Shaping a minibinder against an Actinomycetota glycosyl transferase

The surface covered on this glycosyl transferase spans an exposed strand edge, a neighboring helix and a cluster of loops. A 91-residue minibinder pairs a strand with that edge and lays its own helix alongside the target's. All structures and changes in binding described here are computed, not measured.

Target sequence: MTAHSLEPLRPWKKEQLGGGYQVSTWVEQTAVLAANAVIAVSSAMRNDMLRVYPSLDPNLVHVIRNGIDTETWYPAGPARTGSVLAELGVDPNRPMAVFVGRITRQKGVVHLVTAAHRFRSDVQLVLCAGAADTPEVADEVRVAVAELARNRTGVFWIQDRLTIGQLREILSAATVFVCPSVYEPLGIVNLEAMACATAVVASDVGGIPEVVADGITGSLVHYDADDATGYQARLAEAVNALVADPATAERYGHAGRQRCIQEFSWAYIAEQTLDIYRKVCA

Starting binder: MSRRRLAAVDDDDDDFRLSFYIYRGDGDDDDDSLLFVFSHFIYKAPDGGTRAVVIVQVFEFDDDDYTYDDRISQMMKFEYDVLDRLKRELR

Structure prediction before any mutation:
Amino acid sequence: MTAHSLEPLRPWKKEQLGGGYQVSTWVEQTAVLAANAVIAVSSAMRNDMLRVYPSLDPNLVHVIRNGIDTETWYPAGPARTGSVLAELGVDPNRPMAVFVGRITRQKGVVHLVTAAHRFRSDVQLVLCAGAADTPEVADEVRVAVAELARNRTGVFWIQDRLTIGQLREILSAATVFVCPSVYEPLGIVNLEAMACATAVVASDVGGIPEVVADGITGSLVHYDADDATGYQARLAEAVNALVADPATAERYGHAGRQRCIQEFSWAYIAEQTLDIYRKVCA
Amino acid sequence: MSRRRLAAVDDDDDDFRLSFYIYRGDGDDDDDSLLFVFSHFIYKAPDGGTRAVVIVQVFEFDDDDYTYDDRISQMMKFEYDVLDRLKRELR
């Protein structure tokens, strides 16, 4: 098999109104509407696509979620987690909430940093957040983190590139992983945390509820776009509840890893995908 | 990490042709998190006619500096496995 780079593979952005982006948007819409089948990454995405493309036949739109490699993402042992915490200067005797993601409004990192003012006083916050979409978002997060750090200890913002091994160790060391996104097609970052056997606190947006099972692998927090303060309070309450109950956090983490192995393996996803391909090509 | 130019894959056979193309999603903030895979199948149907089938598959693709290469590598392994298995079944 030979891989090729083609003109239709160029990046697509609305802000770039040159011919490439306009052509790519038209090609995307035309190709989706002309396809014999469409596979959405989540049920939430399927619903969004049917709303955006009203001429799209609902019977042609199937749902197959991303897989996760649980040989790459797994709970690191105590020697590795102890070593990564020491390198970061994180106190191994205090609970730790971890965020991983871009610095964007979509990822909701400002909601998390604001909510952290309400965290139990011993909770540490580790932000693995290096890239920002715009200088405005970067400044907003910088100001919010600085304000938080004036009012509590244990605030760490890792802006440097991390290896997958380091990230696995950080996730494995976490008491709770927090995904405060206001939009997620599926939330692969939650699969990565779950595969590391880490309890998840996540918003209930998009495809996140299809990954995080509320009360089983984590806690879902209702996002209300019209009530940021209420959302931030609920984020803090969910984090504090798991911090106060290590047995539940451990149970959620274990169940999360099992769910990754059983329901999100690439072998399982491949079988679902082949079933659709067989039907369409029959 | 912004847009990436992705590859086309060809598998030539007398009675079977498979190509797929991978596009980074377009649109505003939310669309940057999506990867579109366009699979084109051209093969001889049992009725003797040539059939052309297009399947569009959408993946989430929303992490920059930390996990981008890992997520791409996993997705590519998956696509090659599925398409290779399908090719064997359609011959």
């Amino acid at each position: 098999m030979t891989a090729h780079s083609l003109e239709p593979l160029r990046p697509w952005k609305k802000e770039q109104l040159g011919g490439g982006y306009q052509v790519s948007t038209w090609v995307e819409q035309t190709a989706v509407l002309a396809a014999n089948a469409v596979i959405a990454v989540s049920s939430a995405m399927r619903n969004d696509m049917l709303r955006v493309y009203p001429s799209l036949d609902p019977n042609l739109v199937h749902v197959i979620r991303n897989g996760i490699d649980t040989e790459t993402w797994y709970p690191a042992g105590p020697a590795r987690t102890g070593s990564v915490l020491a390198e970061l200067g994180v106190d191994p005797n205090r609970p730790m909430a971890v965020f991983v993601g871009r610095i964007t409004r979509q990822k909701g990192v400002v909601h998390l940093v604001t909510a952290a003012h309400r965290f139990r006083s011993d909770v540490q916050l580790v932000l693995c957040a290096g890239a920002a979409d715009t200088p405005e978002v970067a400044d907003e997060v910088r100001v919010a983190v600085a304000e938080l750090a004036r009012n509590r200890t244990g605030v760490f913002w890792i802006q440097d590139r991390l290896t997958i091994g380091q990230l696995r160790e950080i996730l494995s060391a976490a008491t709770v992983f927090v995904c405060p996104s206001v939009y997620e097609p599926l939330g692969i970052v939650n699969l990565e945390a779950m595969a590391c056997a880490t309890a998840v606190v996540a918003s209930d947006v998009g495809g996140i509820p299809e990954v995080v099972a509320d009360g089983i692998t984590g806690s879902l927090v209702h996002y209300d776009a019209d009530d940021a303060t209420g959302y931030q309070a609920r984020l803090a309450e969910a984090v504090n509840a798991l911090v106060a109950d290590p047995a539940t956090a451990e149970r959620y983490g274990h169940a999360g890893r099992q769910r990754c192995i059983q329901e999100f393996s690439w072998a399982y996803i491949a079988e679902q995908t082949l079933d659709i391909y067989r039907k369409v090509c029959a | 990490m912004s847009r990436r130019r992705l590859a086309a894959v060809d598998d030539d056979d007398d009675d079977f042709r498979l190509s797929f193309y991978i596009y980074r999603g377009d649109g505003d903030d939310d669309d940057d998190s999506l990867l579109f895979v366009f699979s084109h199948f051209i093969y001889k149907a049992p009725d003797g006619g040539t059939r052309a089938v297009v399947i569009v598959q959408v993946f989430e693709f929303d992490d920059d500096d930390y996990t981008y290469d890992d997520r791409i590598s996993q997705m590519m392994k998956f696509e090659y496995d599925v398409l290779d298995r399908l090719k064997r079944e359609l011959r």

Each trial modifies the running best, initially this starting binder. Substituted residues belong to the binder, and the residues they touch belong to the target.

What is the expected outcome of lysine in place of both Arg3 and Arg5, loop residues with no steady target contact, plus leucine in place of Phe41, which rests on target Tyr277 and Cys281? Binding is likely comparable, so the starting design stays. The pose shifts, and leucine keeps only Tyr277, while binder Ser39 gains contact with that tyrosine, perhaps compensating.

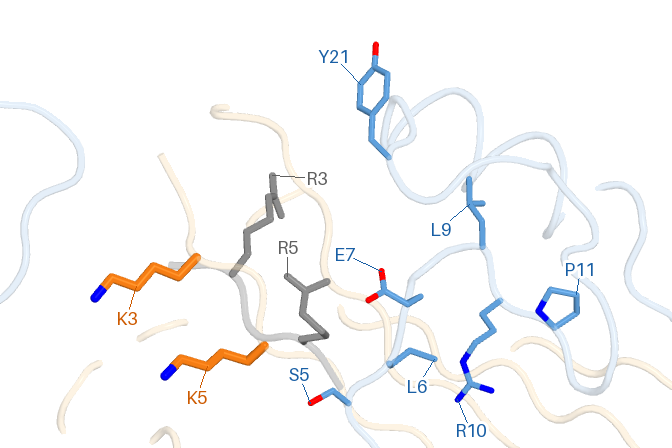
Lysines in place of Arg3 and Arg5 near target residues including Glu7 and Arg10, with old side chains gray, new ones orange and target residues blue. In every panel, a dashed line is a polar contact in that particular model; only those that persist from model to model count as bonds in the text.

Is the binder better, worse or equivalent with asparagine in place of Gly25, arginine in place of Ala52 and asparagine in place of Val54? Gly25 grazes target Trp12, Ala52 grazes Asn36, and Val54 hydrogen-bonds to Asn36 through its backbone. The prediction is a better binder, which becomes the running best. The pose shifts and Asn25 brushes target Ser24, but the other two keep their contacts. Nothing here explains the gain or singles out one substitution.

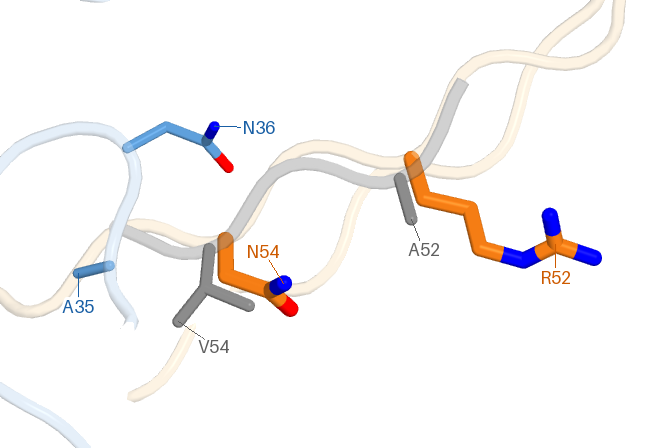
Asparagine in place of Val54 and arginine in place of Ala52, beside target Ala35 and Asn36.

Does valine in place of Gln57, a strand residue that lies against target Ile39 and hydrogen-bonds to Tyr277, improve or worsen binding? It is predicted to worsen it and is dropped. Valine touches both residues in a shifted pose but cannot make the bond. Glutamine's reach and polar tip may suit this spot, although the first trial loses the same bond without evident cost.

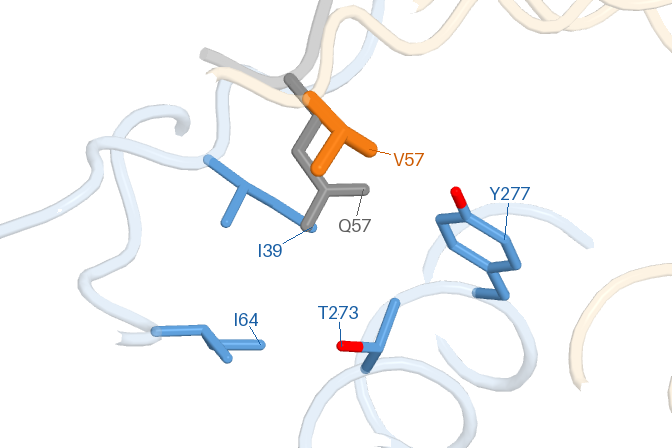
Valine in place of Gln57, with target Ile39 and Tyr277.

Is glutamine in place of Asp32, a loop residue that only skims target Lys13, a gain or a loss? It is seemingly a wash in the model, and aspartate stays. Glutamine hydrogen-bonds to target Gln106 and meets Pro185, but binder Leu34 leaves that proline, so the changes may cancel.

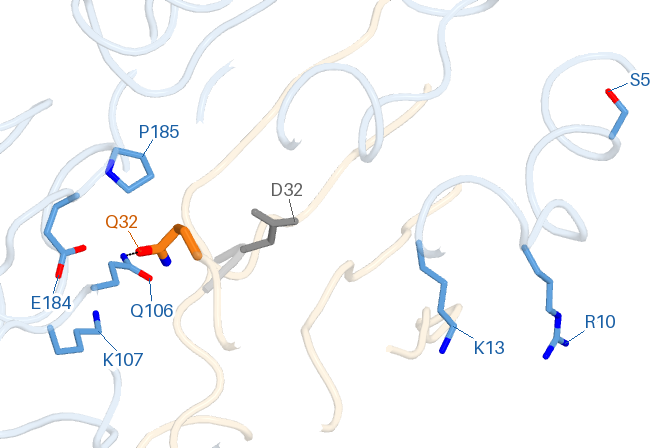
Glutamine in place of Asp32, with target Lys13, Gln106 and Pro185.

Does arginine in place of Gln74, a helix residue that nestles against and hydrogen-bonds to target Trp266 and the Asp69 backbone, reduce affinity? No, predicted affinity seems steady, and the running best stands. The pose shifts and both bonds go, but arginine still leans on both residues, which may be enough.

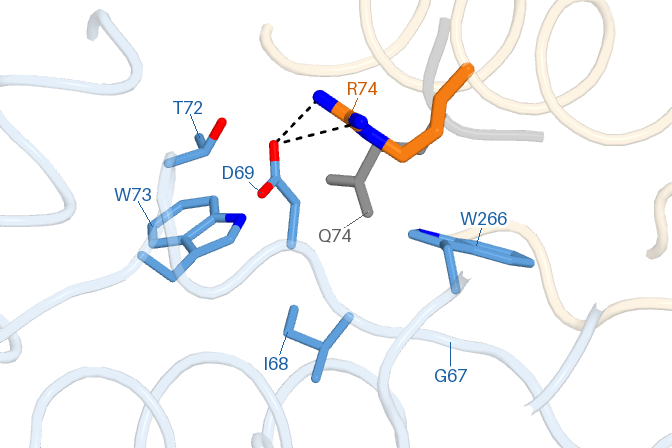
Arginine in place of Gln74, with target Asp69 and Trp266.

What should we expect from alanine in place of Val82, which sits against Ala270, Thr273, Leu274 and Tyr277 on the target helix? Binding is likely impaired, so valine is retained. The pose shifts and alanine scarcely reaches those residues, probably leaving a gap between the helices.

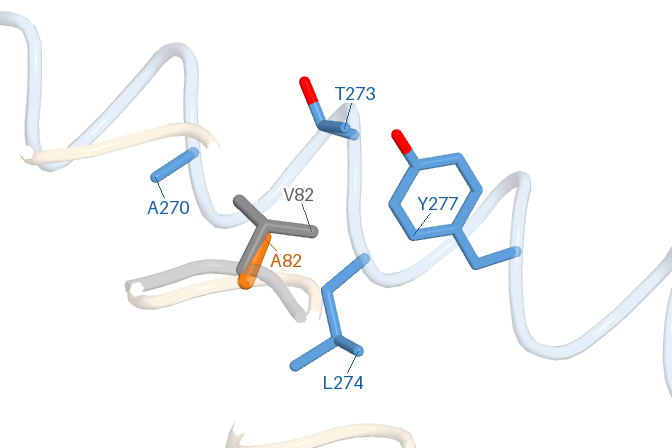
Alanine in place of Val82, facing target Ala270, Thr273, Leu274 and Tyr277.

Does tyrosine in place of Val58, which pairs its backbone with target Ile39 and touches Met45, make a better, worse or equivalent binder? The modelled binder is equivalent, and valine stays. Tyrosine keeps those contacts, adds Val38 and Met49, and hydrogen-bonds to Glu28. There appears to be room for a ring, but no reward for filling it.

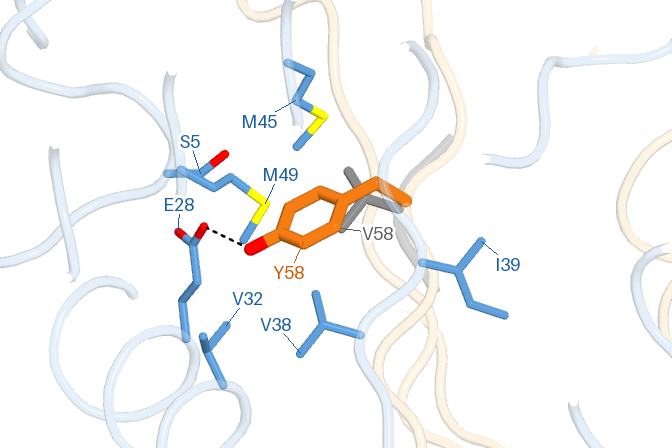
Tyrosine in place of Val58, among target Glu28, Val38, Ile39, Met45 and Met49.

Is binding improved or worsened by threonine in place of Phe59, the strand residue resting on target Trp266? It is predicted to improve, and this design becomes the running best. Threonine settles against target Val41 instead, and binder Glu79 gains a hydrogen bond to Tyr277. Side chains branched near the backbone favor strands, so threonine may steady the pairing while relieving crowding.

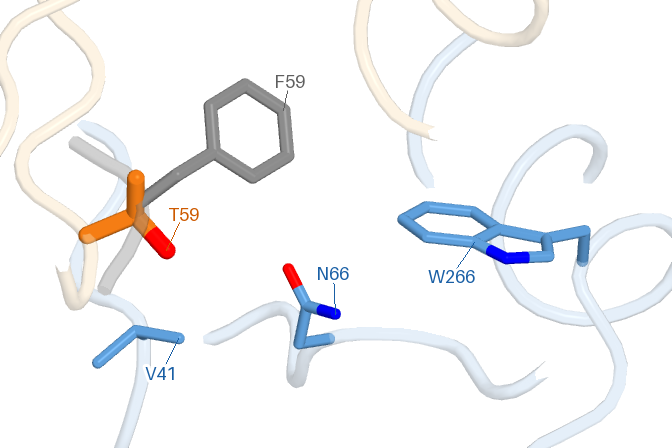
Threonine in place of Phe59, with target Val41, Asn66 and Trp266.

Is it a gain or a loss to put tyrosine in place of Lys44, glutamine in place of Arg71 and aspartate in place of Arg88? Only Arg71 has steady contacts, lying on target Ile188 and forming a salt bridge with Glu192. The model points to a loss, and all three are discarded. Gln71 hardly reaches either partner, while the other two still make no steady contact. The missing salt bridge is a plausible cause, though it is not tested alone.

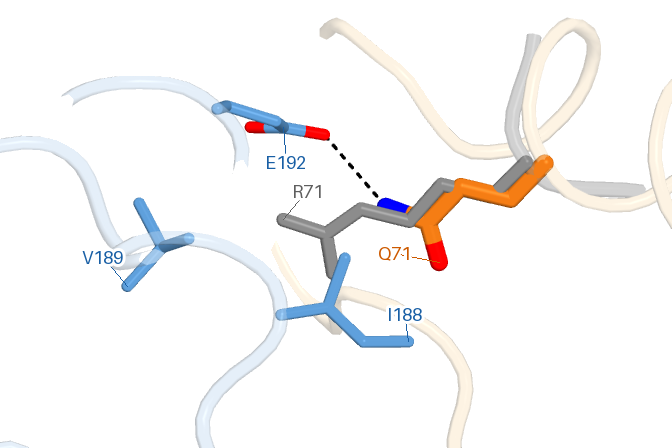
Glutamine in place of Arg71, near target Ile188, Val189 and Glu192.

Does affinity fall with leucine in place of Ile55, a strand residue tucked among target Ala37, Ile39, Tyr277 and Val280? Yes, predicted affinity seems to decrease, so isoleucine stays. Leucine loses Ile39. The two side chains are the same size but branch differently, suggesting that shape matters in this hydrophobic pocket.

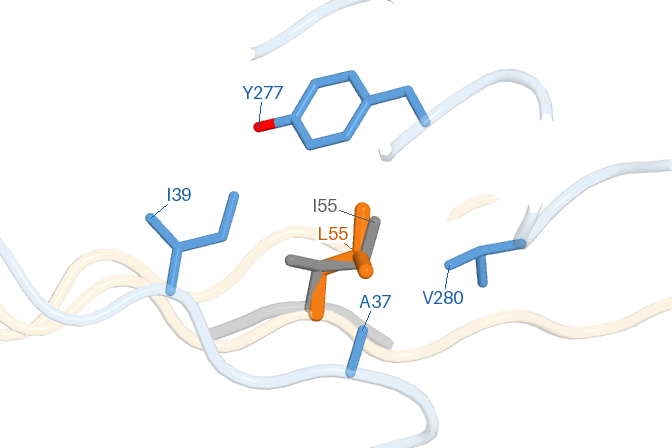
Leucine in place of Ile55, among target Ala37, Ile39, Tyr277 and Val280.

What outcome is expected for alanine in place of Glu60, which lies along the target loop from Pro185 to Ile188 and hydrogen-bonds to its backbone, close to Glu184? Binding is likely comparable, and glutamate is kept. Alanine touches only Pro185. Relief from repulsion by Glu184 may offset the lost bonds.

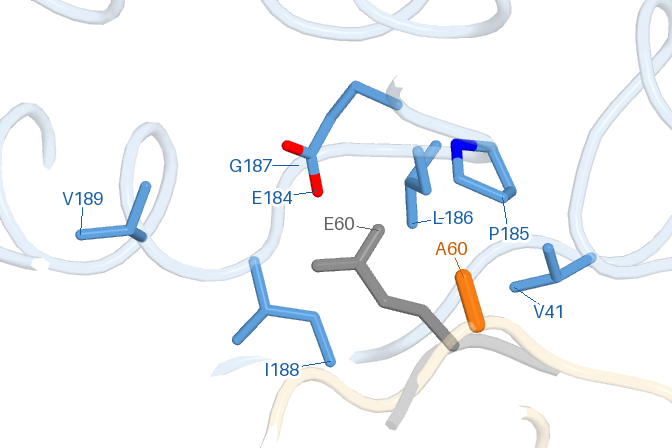
Alanine in place of Glu60, beside the target loop from Glu184 to Val189.

Is the binder better, worse or equivalent with aspartate in place of Tyr66, glutamine in place of Arg71 and alanine in place of Leu83? Tyr66 sits among target Val100, Cys128, Arg161 and Leu162, bonding to nearby backbone, while Arg71 pairs with Glu192 and Leu83 touches Tyr277. The prediction is a worse binder, so none is kept. In the shifted pose, Asp66 just brushes Arg161 and the other two have no steady contact. Emptying the tyrosine's pocket probably hurts, but the three effects cannot be separated.

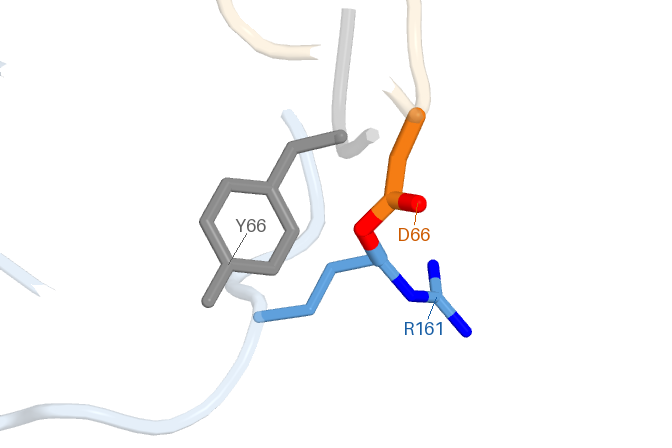
Aspartate in place of Tyr66 near target Arg161, with the old binder laid onto the new pose.

Does methionine in place of Phe78, a helix residue lying across target Trp266, Ile269, Ala270 and Thr273, improve or worsen binding? Neither; the prediction looks neutral, and phenylalanine stays. Methionine retains all but Ile269, suggesting that a flexible hydrophobic chain can stand in for the ring.

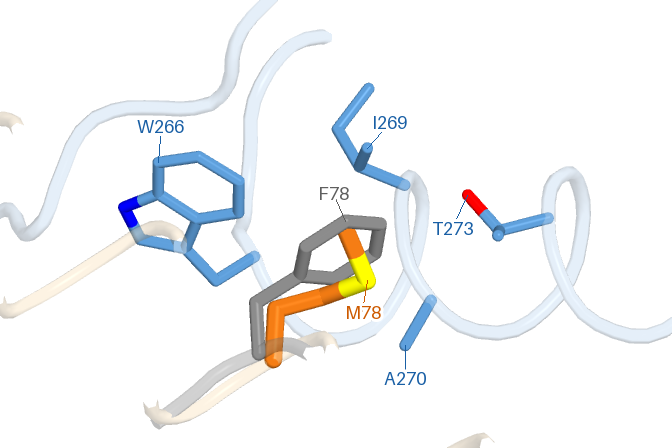
Methionine in place of Phe78, against target Trp266, Ile269, Ala270 and Thr273.

Would tryptophan in place of Tyr23, which touches target Glu28 from the binder's first strand, be a gain or a loss? It is seemingly neither in the model, leaving the running best unchanged. Tryptophan makes no steady contact, so the tyrosine's contact probably contributes little.

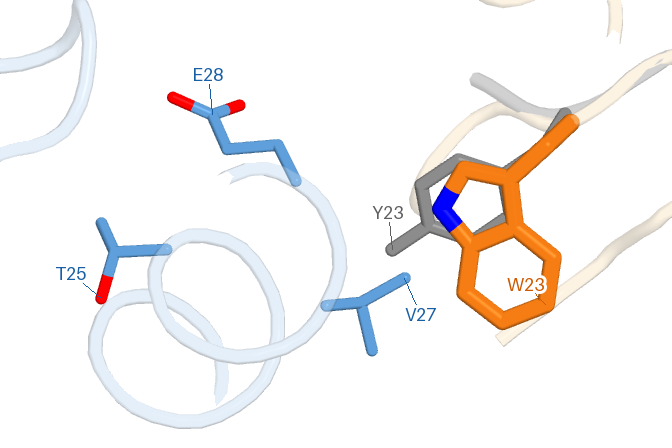
Tryptophan in place of Tyr23, near target Thr25, Val27 and Glu28.

Does asparagine in place of Asp63, a loop residue resting on target Arg102, reduce affinity? No, computed affinity seems steady, and aspartate remains. Asparagine keeps the contact and adds a hydrogen bond through its backbone, so the negative charge appears dispensable.

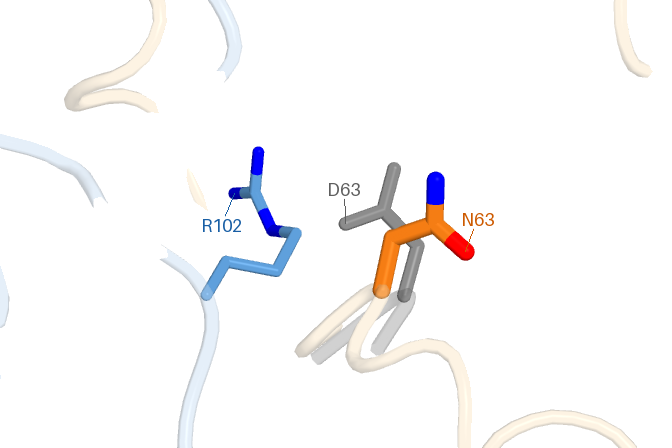
Asparagine in place of Asp63, beside target Arg102.

What is the expected result of phenylalanine in place of Gln74, the residue that contacts and hydrogen-bonds to target Asp69 and Trp266? Binding is likely impaired, so glutamine stays. The pose shifts, and the ring keeps only its contact with Trp266. Arginine also gives up the bonds without a predicted penalty, so the likelier problem is a rigid, nonpolar ring that fits poorly beside Asp69.

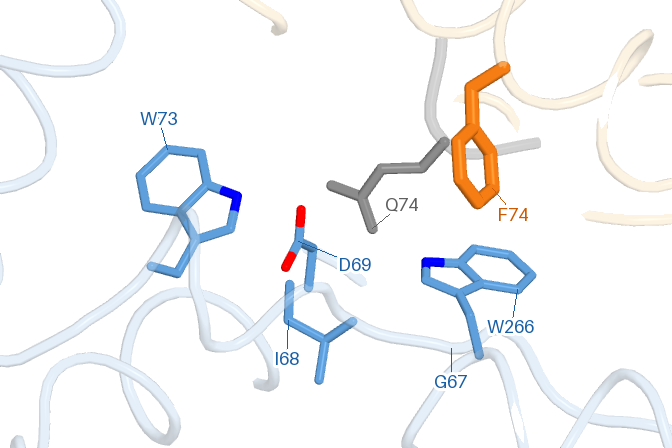
Phenylalanine in place of Gln74, with target Asp69, Trp73 and Trp266.

Is the binder better, worse or equivalent with glutamate in place of Asp30, histidine in place of Glu60 and arginine in place of Val82? Asp30 lies near the like charge of target Asp133, Glu60 bonds to the backbone from Leu186 to Ile188, and Val82 sits against the target helix. It is predicted to be far worse and is discarded. The pose shifts, Glu30 skims Arg102 and Asp133, and His60 keeps only Pro185. Arg82 touches Ala270 and bonds to Thr273 but loses Leu274 and Tyr277. Since alanine is tolerated at position 60, a long charged chain at 82 is a reasonable suspect, though none of the three is isolated.

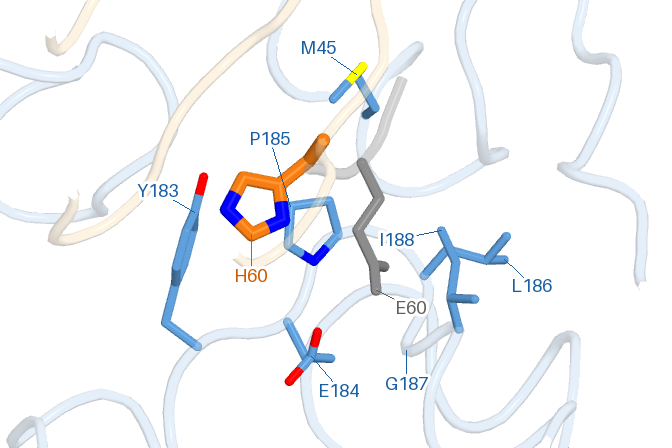
Histidine in place of Glu60, with target Met45 and the loop from Tyr183 to Ile188.

The best design overall carries Asn25, Arg52, Asn54 and Thr59. It is predicted to bind better than the starting design, and its interface is modelled with confidence.

Final binder: MSRRRLAAVDDDDDDFRLSFYIYRNDGDDDDDSLLFVFSHFIYKAPDGGTRRVNIVQVTEFDDDDYTYDDRISQMMKFEYDVLDRLKRELR

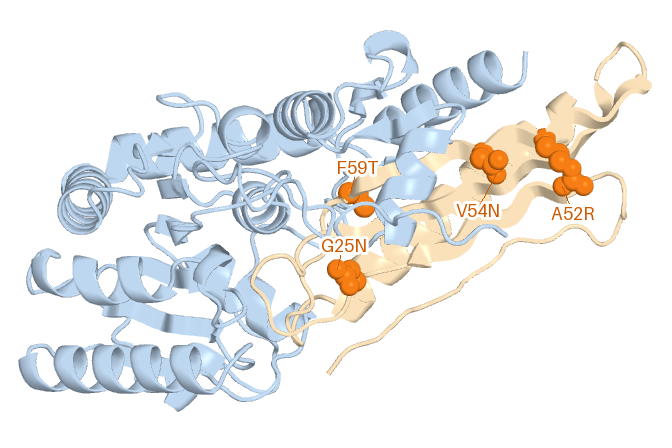
The final complex, with the target pale blue, the binder pale orange and side chains that differ from the start as orange spheres.

The predictions favor a binder strand paired with the target edge from Asn36 to Val41, carrying isoleucine at 55 for the hydrophobic pocket, glutamine at 57 toward Tyr277, and threonine rather than phenylalanine at 59. On the binder helix, they favor valine at 82, a sizable hydrophobic residue at 78, and a long polar side chain at 74 between target Asp69 and Trp266. Binder Tyr66 in its pocket and Arg71 opposite target Glu192 look worth keeping, though that evidence comes from combined substitutions.

Binder positions 23, 32, 58, 60 and 63 each tolerate a change, and extra contacts at 32, 58 and 63 bring no predicted gain. The predictions argue against leucine at 55, valine at 57, phenylalanine at 74, and alanine, or probably arginine, at 82.